User: Here is a 63-residue minibinder and its target, a NADAR domain-containing protein from Stanwilliamsviridae. How does the starting design sit?

Target sequence: MTNVIAKFDGDNFFLSNFYVSPMVFSGPSYLDGMELTFQTGEAAFQAAKVRSMTEATDPEKMDYLKSVADASTPKKAKDAGRAVKIDLEHWEAIKVKCMREVVFQKFQQNPELRVKLMETGHAMLVEGNTWGDKFWGRCEGKGFNILGAILMEVRGYWLWTAESNRRSFERDMG

Starting binder: MDERIREFIEEGGTAEELLELLEDPKLEPYAVVFRGLLAPHSYDLEAAHRAFVAFAREQIENE

Predicted structure:
Amino acid sequence: MTNVIAKFDGDNFFLSNFYVSPMVFSGPSYLDGMELTFQTGEAAFQAAKVRSMTEATDPEKMDYLKSVADASTPKKAKDAGRAVKIDLEHWEAIKVKCMREVVFQKFQQNPELRVKLMETGHAMLVEGNTWGDKFWGRCEGKGFNILGAILMEVRGYWLWTAESNRRSFERDMG
Amino acid sequence: MDERIREFIEEGGTAEELLELLEDPKLEPYAVVFRGLLAPHSYDLEAAHRAFVAFAREQIENE
């Protein structure tokens, strides 16, 4: 493996959770009958904390979800997520699964970004950062790079899907 | 680093042993890392295993 995208800026900013990538979420995961659009992966991820608001009433969950959906920047969505009271043990147990769902939906619902993701080929994707995040990314050469790993997993799915569709098209023509 | 992962690396564990080890839900972050490595290595289990070992050794070295 010889190609590395070491941080998500410039032409690679679309890999960042801060990139504008509208995603619609609905169904029982949030509130019954509710459908909300989140403008960024960061907002969608912070919204997922509603699943860990185990002592909150439905109106409190609704207020939280709307505040994150209405946040004018991903930083404001992140700040809302830092302020909300949640069952931390529950959240820690599900947060990786939540991030995987968010990243999948980002590229499922935004075909133009899906193409860009596939165009990174087999490059190693690393969320390099200077703010010390060693779980989701890497800082000073250290970290799990869980966001990068999820991105590569999702890229692999779409590359496989694209190959399967191409083979089906060629079979139908032959 | 989880001590079981450290021991696995230090003992030179195989790809099959890694798959079995990563079935433990408590090691989910490591399982996510491994799955992220599969596609870049064309789902070649041995290549992904070598890449995972390299990742883990790099993290140990940077501790």

Model: The structures and binding effects described here may be plausible, but all are computed, not measured.

The binder mainly uses its third helix. There, E28 rests against target V96, P29 against F135 and F144, Y30 against F144, and V32 against I146 and A149. Binder R35 forms a salt bridge with target E153, close to the like-charged target R100. Further along, binder L37 meets target M124, the backbone of A39 hydrogen-bonds to H122, and P40 meets M152.

From the binder's fourth helix, F55 lies against target F144, E58 pairs with R138, and N62 contacts K142. Each step tests a swap against the reference, the best design so far.

User: What does R35N do to the binder?

Model: R35N is predicted to be strongly deleterious. Binder R35 lies along target E153 and pairs with its charge, whereas the asparagine variant has no reliable placement on the target. Asparagine is short and uncharged, so it probably cannot replace either the reach or the salt bridge.

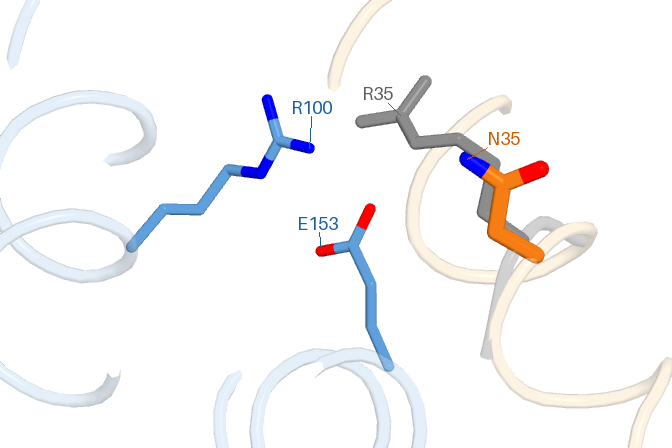
R35N near target R100 and E153, with the old side chain in gray, the new one in orange and target residues in blue. Each close-up shows one of several predicted models, with close polar atoms joined by dashes; a bond that most other predictions lack is treated as absent in the text.

User: How about E7R?

Model: The prediction for this swap is neutral. Position 7 is in the binder's first helix and makes no lasting target contact as glutamate or arginine, which likely explains why reversing its charge matters so little.

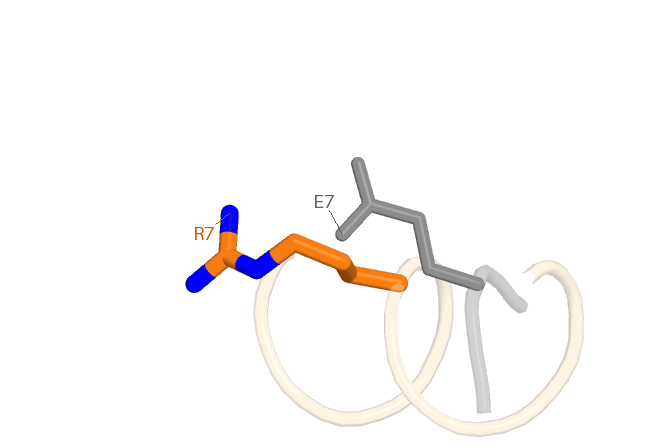
E7R, with no target residue close enough to be drawn.

User: And F55D?

Model: It is predicted to be deleterious. Binder F55 sets its ring against target F144, and with aspartate the binding mode becomes uncertain. A small, charged group that favors water is presumably a poor partner for that aromatic surface.

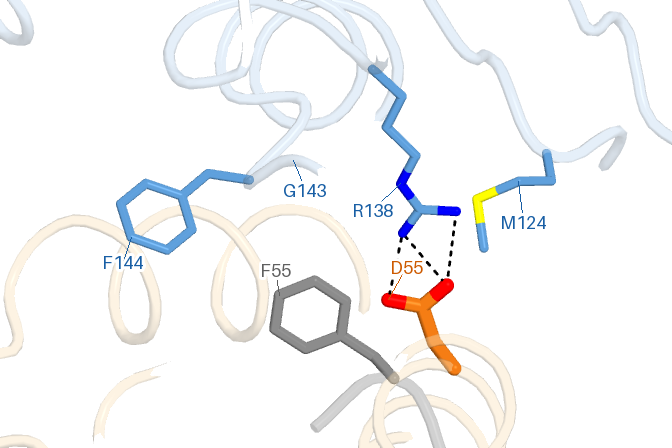
F55D with target M124, R138, G143 and F144.

User: What happens with R35E?

Model: R35E is predicted to be deleterious, though less so than R35N. The variant has no dependable pose. Glutamate might suit the nearby target R100, but it cannot make arginine's salt bridge to target E153 and may repel it. The contacts do not show why it fares better than asparagine.

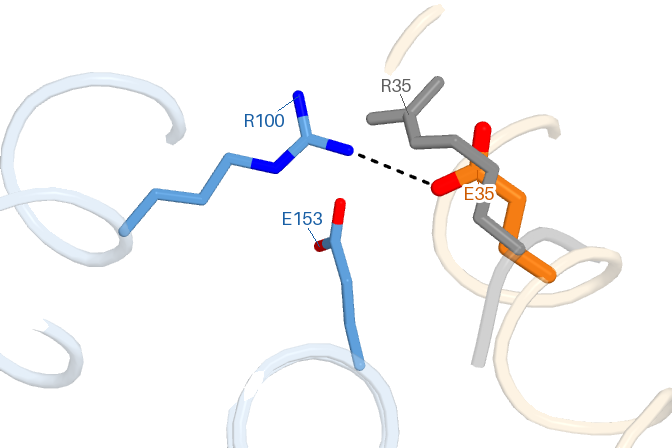
R35E beside target R100 and E153.

User: What about A39K?

Model: This one is predicted to be neutral. The backbone hydrogen bond from binder A39 to target H122 gives way to a glancing contact from lysine, and binder L37 loses its hold on target M124. Those contacts seem dispensable here, and the reference keeps alanine.

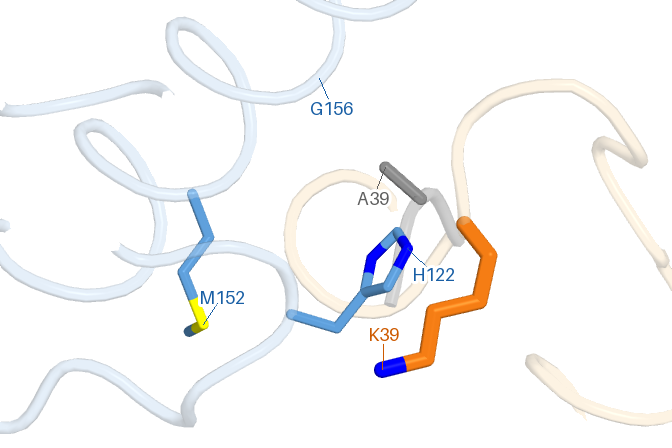
A39K with target H122, M152 and G156.

User: How does Y30R fare?

Model: A strongly deleterious effect is predicted. The ring of binder Y30 sits against target F144, but with arginine the complex cannot be placed with confidence. A flexible, charged side chain probably fails to reproduce tyrosine's fit.

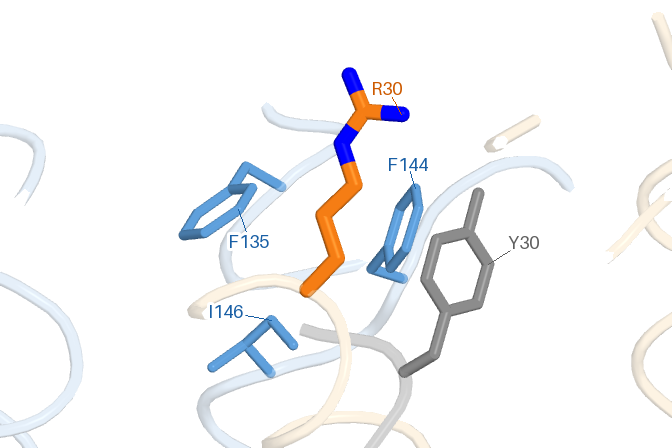
Y30R laid onto the earlier design's pose, with target F135, F144 and I146.

User: What is the effect of E58Y?

Model: The swap is predicted to be deleterious. Binder E58 makes a salt bridge with target R138, while the tyrosine variant has no well-defined position on the target. Losing the negative charge is a likely cause, although the added bulk may contribute.

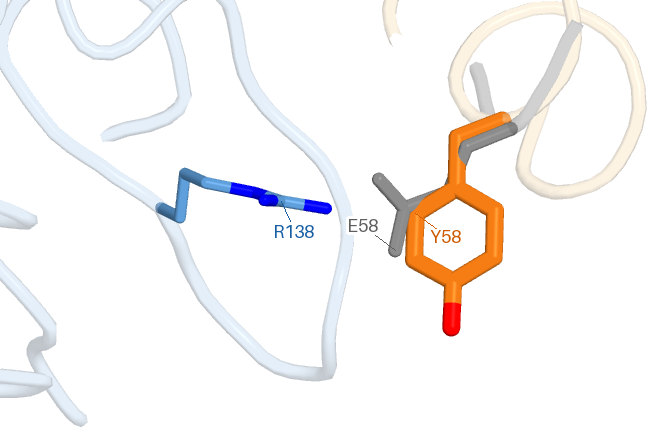
E58Y laid onto the earlier design's pose, with target R138.

User: And Y30I?

Model: Y30I is predicted to be deleterious, if less severely than Y30R. Tyrosine's contact with target F144 again gives way to an uncertain pose. Isoleucine is hydrophobic but short and branched, which suggests that the site needs a particular shape as well as a nonpolar surface.

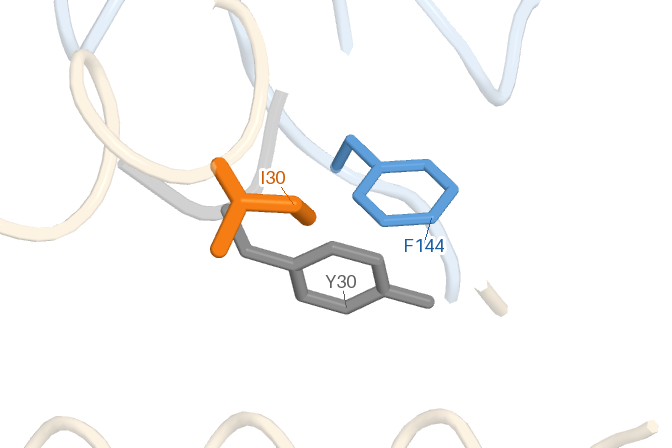
Y30I next to target F144.

User: What does V33P do?

Model: It is predicted to be strongly deleterious. Binder V33 only brushes target F144, I146 and A149, yet the proline variant finds no trustworthy pose. Proline lacks the amide hydrogen that a helix uses for hydrogen bonding, so it may distort the third helix, which carries much of the interface.

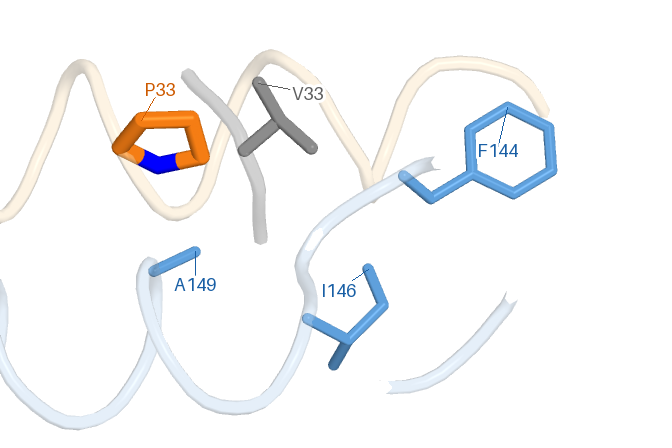
V33P with target F144, I146 and A149.

User: How about R35W?

Model: Here the prediction is strongly deleterious. Tryptophan offers bulk but no positive charge for target E153, and the binder's placement is again unresolved. Asparagine, glutamate and tryptophan all give up the salt bridge, so arginine's pairing appears to outweigh any repulsion from target R100.

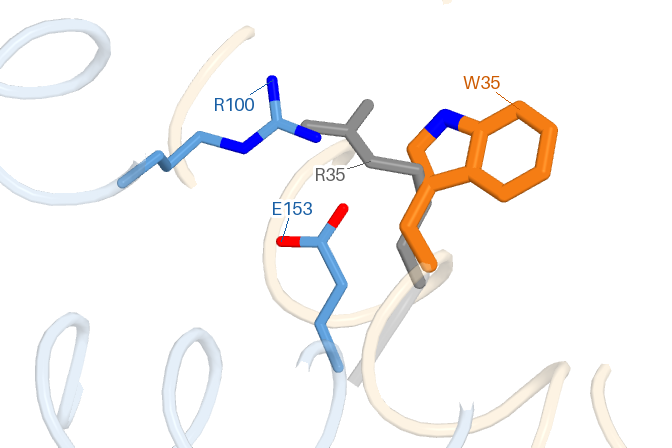
R35W beside target R100 and E153.

User: What happens with V32A?

Model: V32A is predicted to be beneficial, and it becomes the new reference. Binder V32 contacts target I146 and A149, whereas alanine keeps only I146. The contacts alone do not explain the gain. Alanine favors helices more than valine does, and its smaller size may let the third helix settle more comfortably.

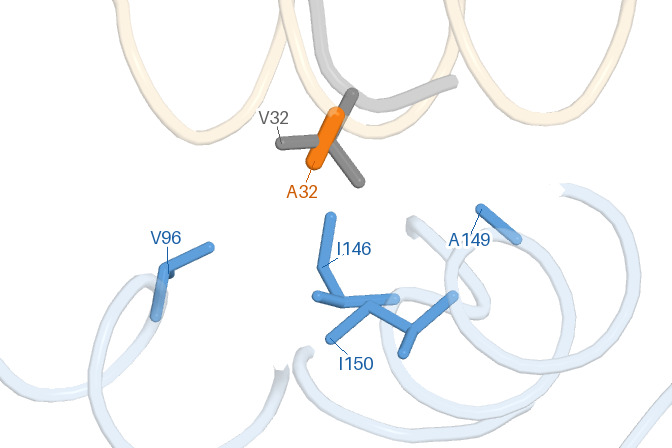
V32A with target V96, I146, A149 and I150.

User: And Y30W?

Model: Against the reference, now carrying V32A, it is predicted to be deleterious. Tryptophan lies against target F144 just as tyrosine does, so no lost contact accounts for the result. Taken with arginine and isoleucine, it suggests that tyrosine's size and shape, or perhaps its hydroxyl, suit this position.

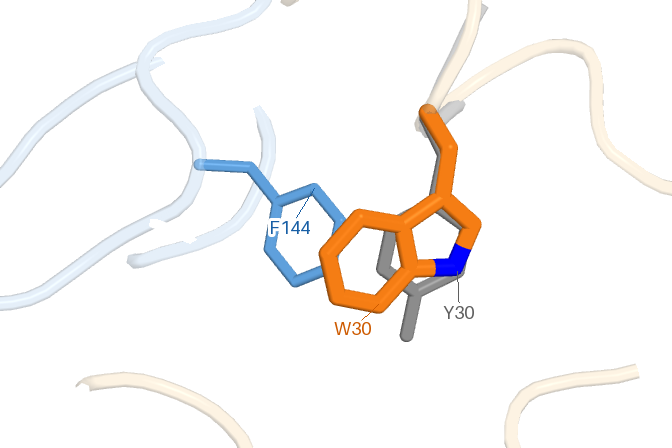
Y30W next to target F144.

User: How does P40F fare?

Model: This swap is predicted to be strongly beneficial, and it joins V32A in the reference. Before it, binder P40 contacts only target M124, a shift from M152 in the starting design. Phenylalanine spreads across target H122, A123, M124 and M152, although binder A32 loses its contact with target I146.

The ring probably covers a largely nonpolar patch that proline is too small to fill, and flexible methionines mold well around aromatic groups. Removing a proline may also ease the end of the helix.

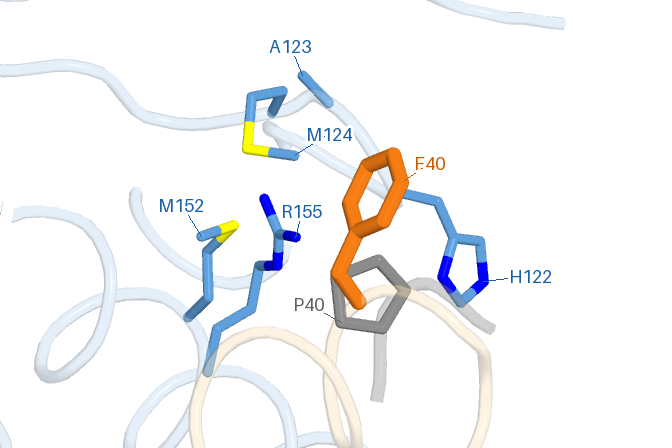
P40F with target H122, A123, M124, M152 and R155.

User: What about Q59R?

Model: Q59R is predicted to be deleterious. In the reference, binder Q59 rests against target F144. Arginine does too, and binder A32 even regains target I146, so the contacts leave the decline unexplained. One possibility is that extra positive charge is unwelcome near target R138 and K142.

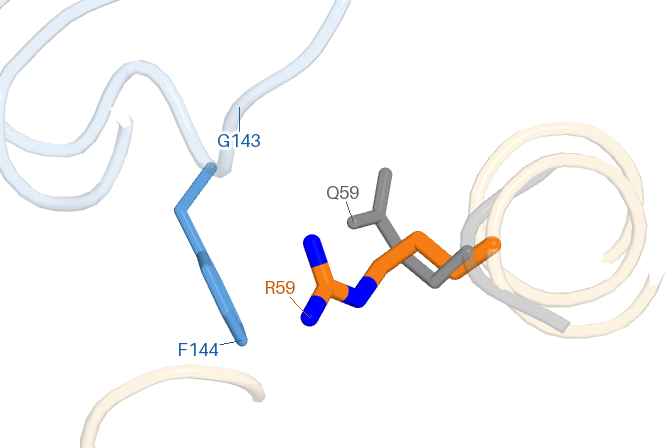
Q59R with target G143 and F144.

User: What is the effect of Y43N?

Model: It is predicted to be strongly deleterious. Binder Y43, in the loop after the third helix, only grazes target E153, G156 and Y157. Asparagine keeps no steady contact, and the binder adopts a different pose. The ring may help orient the binder or support its loop more than those light contacts suggest.

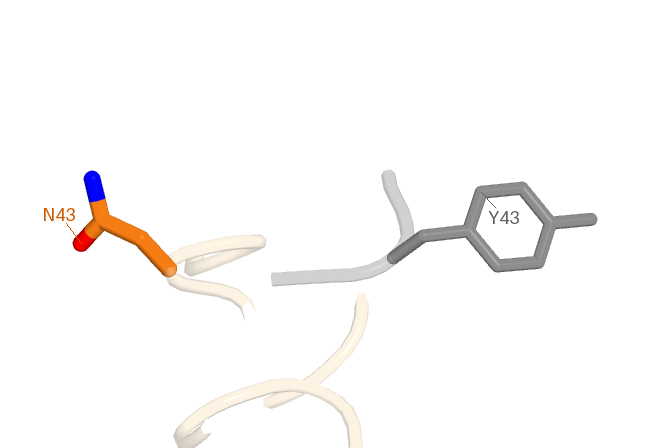
Y43N with the old binder laid onto the new pose and no target residue close enough to be drawn.

User: And S42V?

Model: A neutral effect is predicted, so serine stays. In the same binder loop, serine and valine both just skim target H122, probably too lightly for the change in polarity to matter.

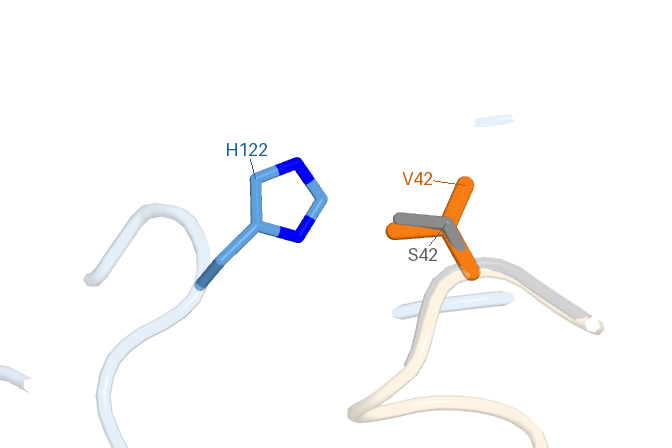
S42V near target H122.

User: Which design is best overall?

Model: The one carrying V32A and P40F. It is predicted to be a large improvement on the start, and its interface is modelled with confidence.

Final binder: MDERIREFIEEGGTAEELLELLEDPKLEPYAAVFRGLLAFHSYDLEAAHRAFVAFAREQIENE

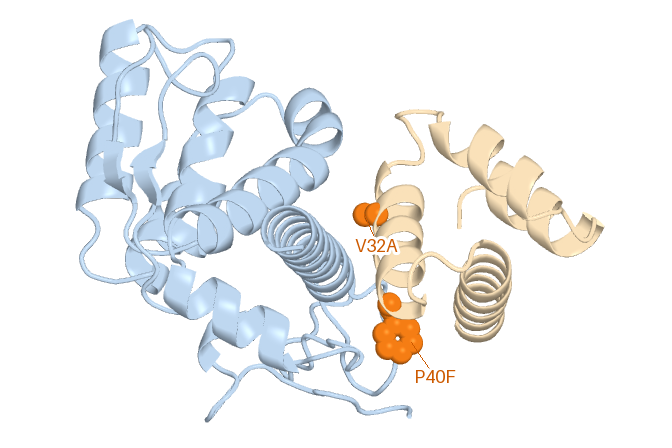
The whole final complex, with the target in pale blue, the binder in pale orange and the side chains that differ from the start as orange spheres.

User: So what does this target want from a binder?

Model: The predictions favor a binder that surrounds target F144, as P29, Y30, V33, F55 and Q59 do in the final design. Among the side chains tried, that means tyrosine at binder position 30, phenylalanine at 55 and uncharged glutamine at 59. They also favor a large hydrophobic residue at binder position 40, where phenylalanine covers target H122, A123, M124 and M152.

Charge pairing appears to matter, with binder R35 facing target E153 and binder E58 facing target R138. Small alanine is preferred to valine at binder position 32, and tyrosine is worth keeping at 43. Binder E28, against target V96 and K97, and N62, against K142, complete the interface but are untested. Binder positions 7, 39 and 42 tolerate the swaps tried without a predicted gain.

The predictions argue against breaking either salt bridge, putting proline at position 33 within the main contact helix, introducing charge at positions 30, 55 or 59 around target F144, or assuming that any hydrophobic residue can stand in for binder Y30.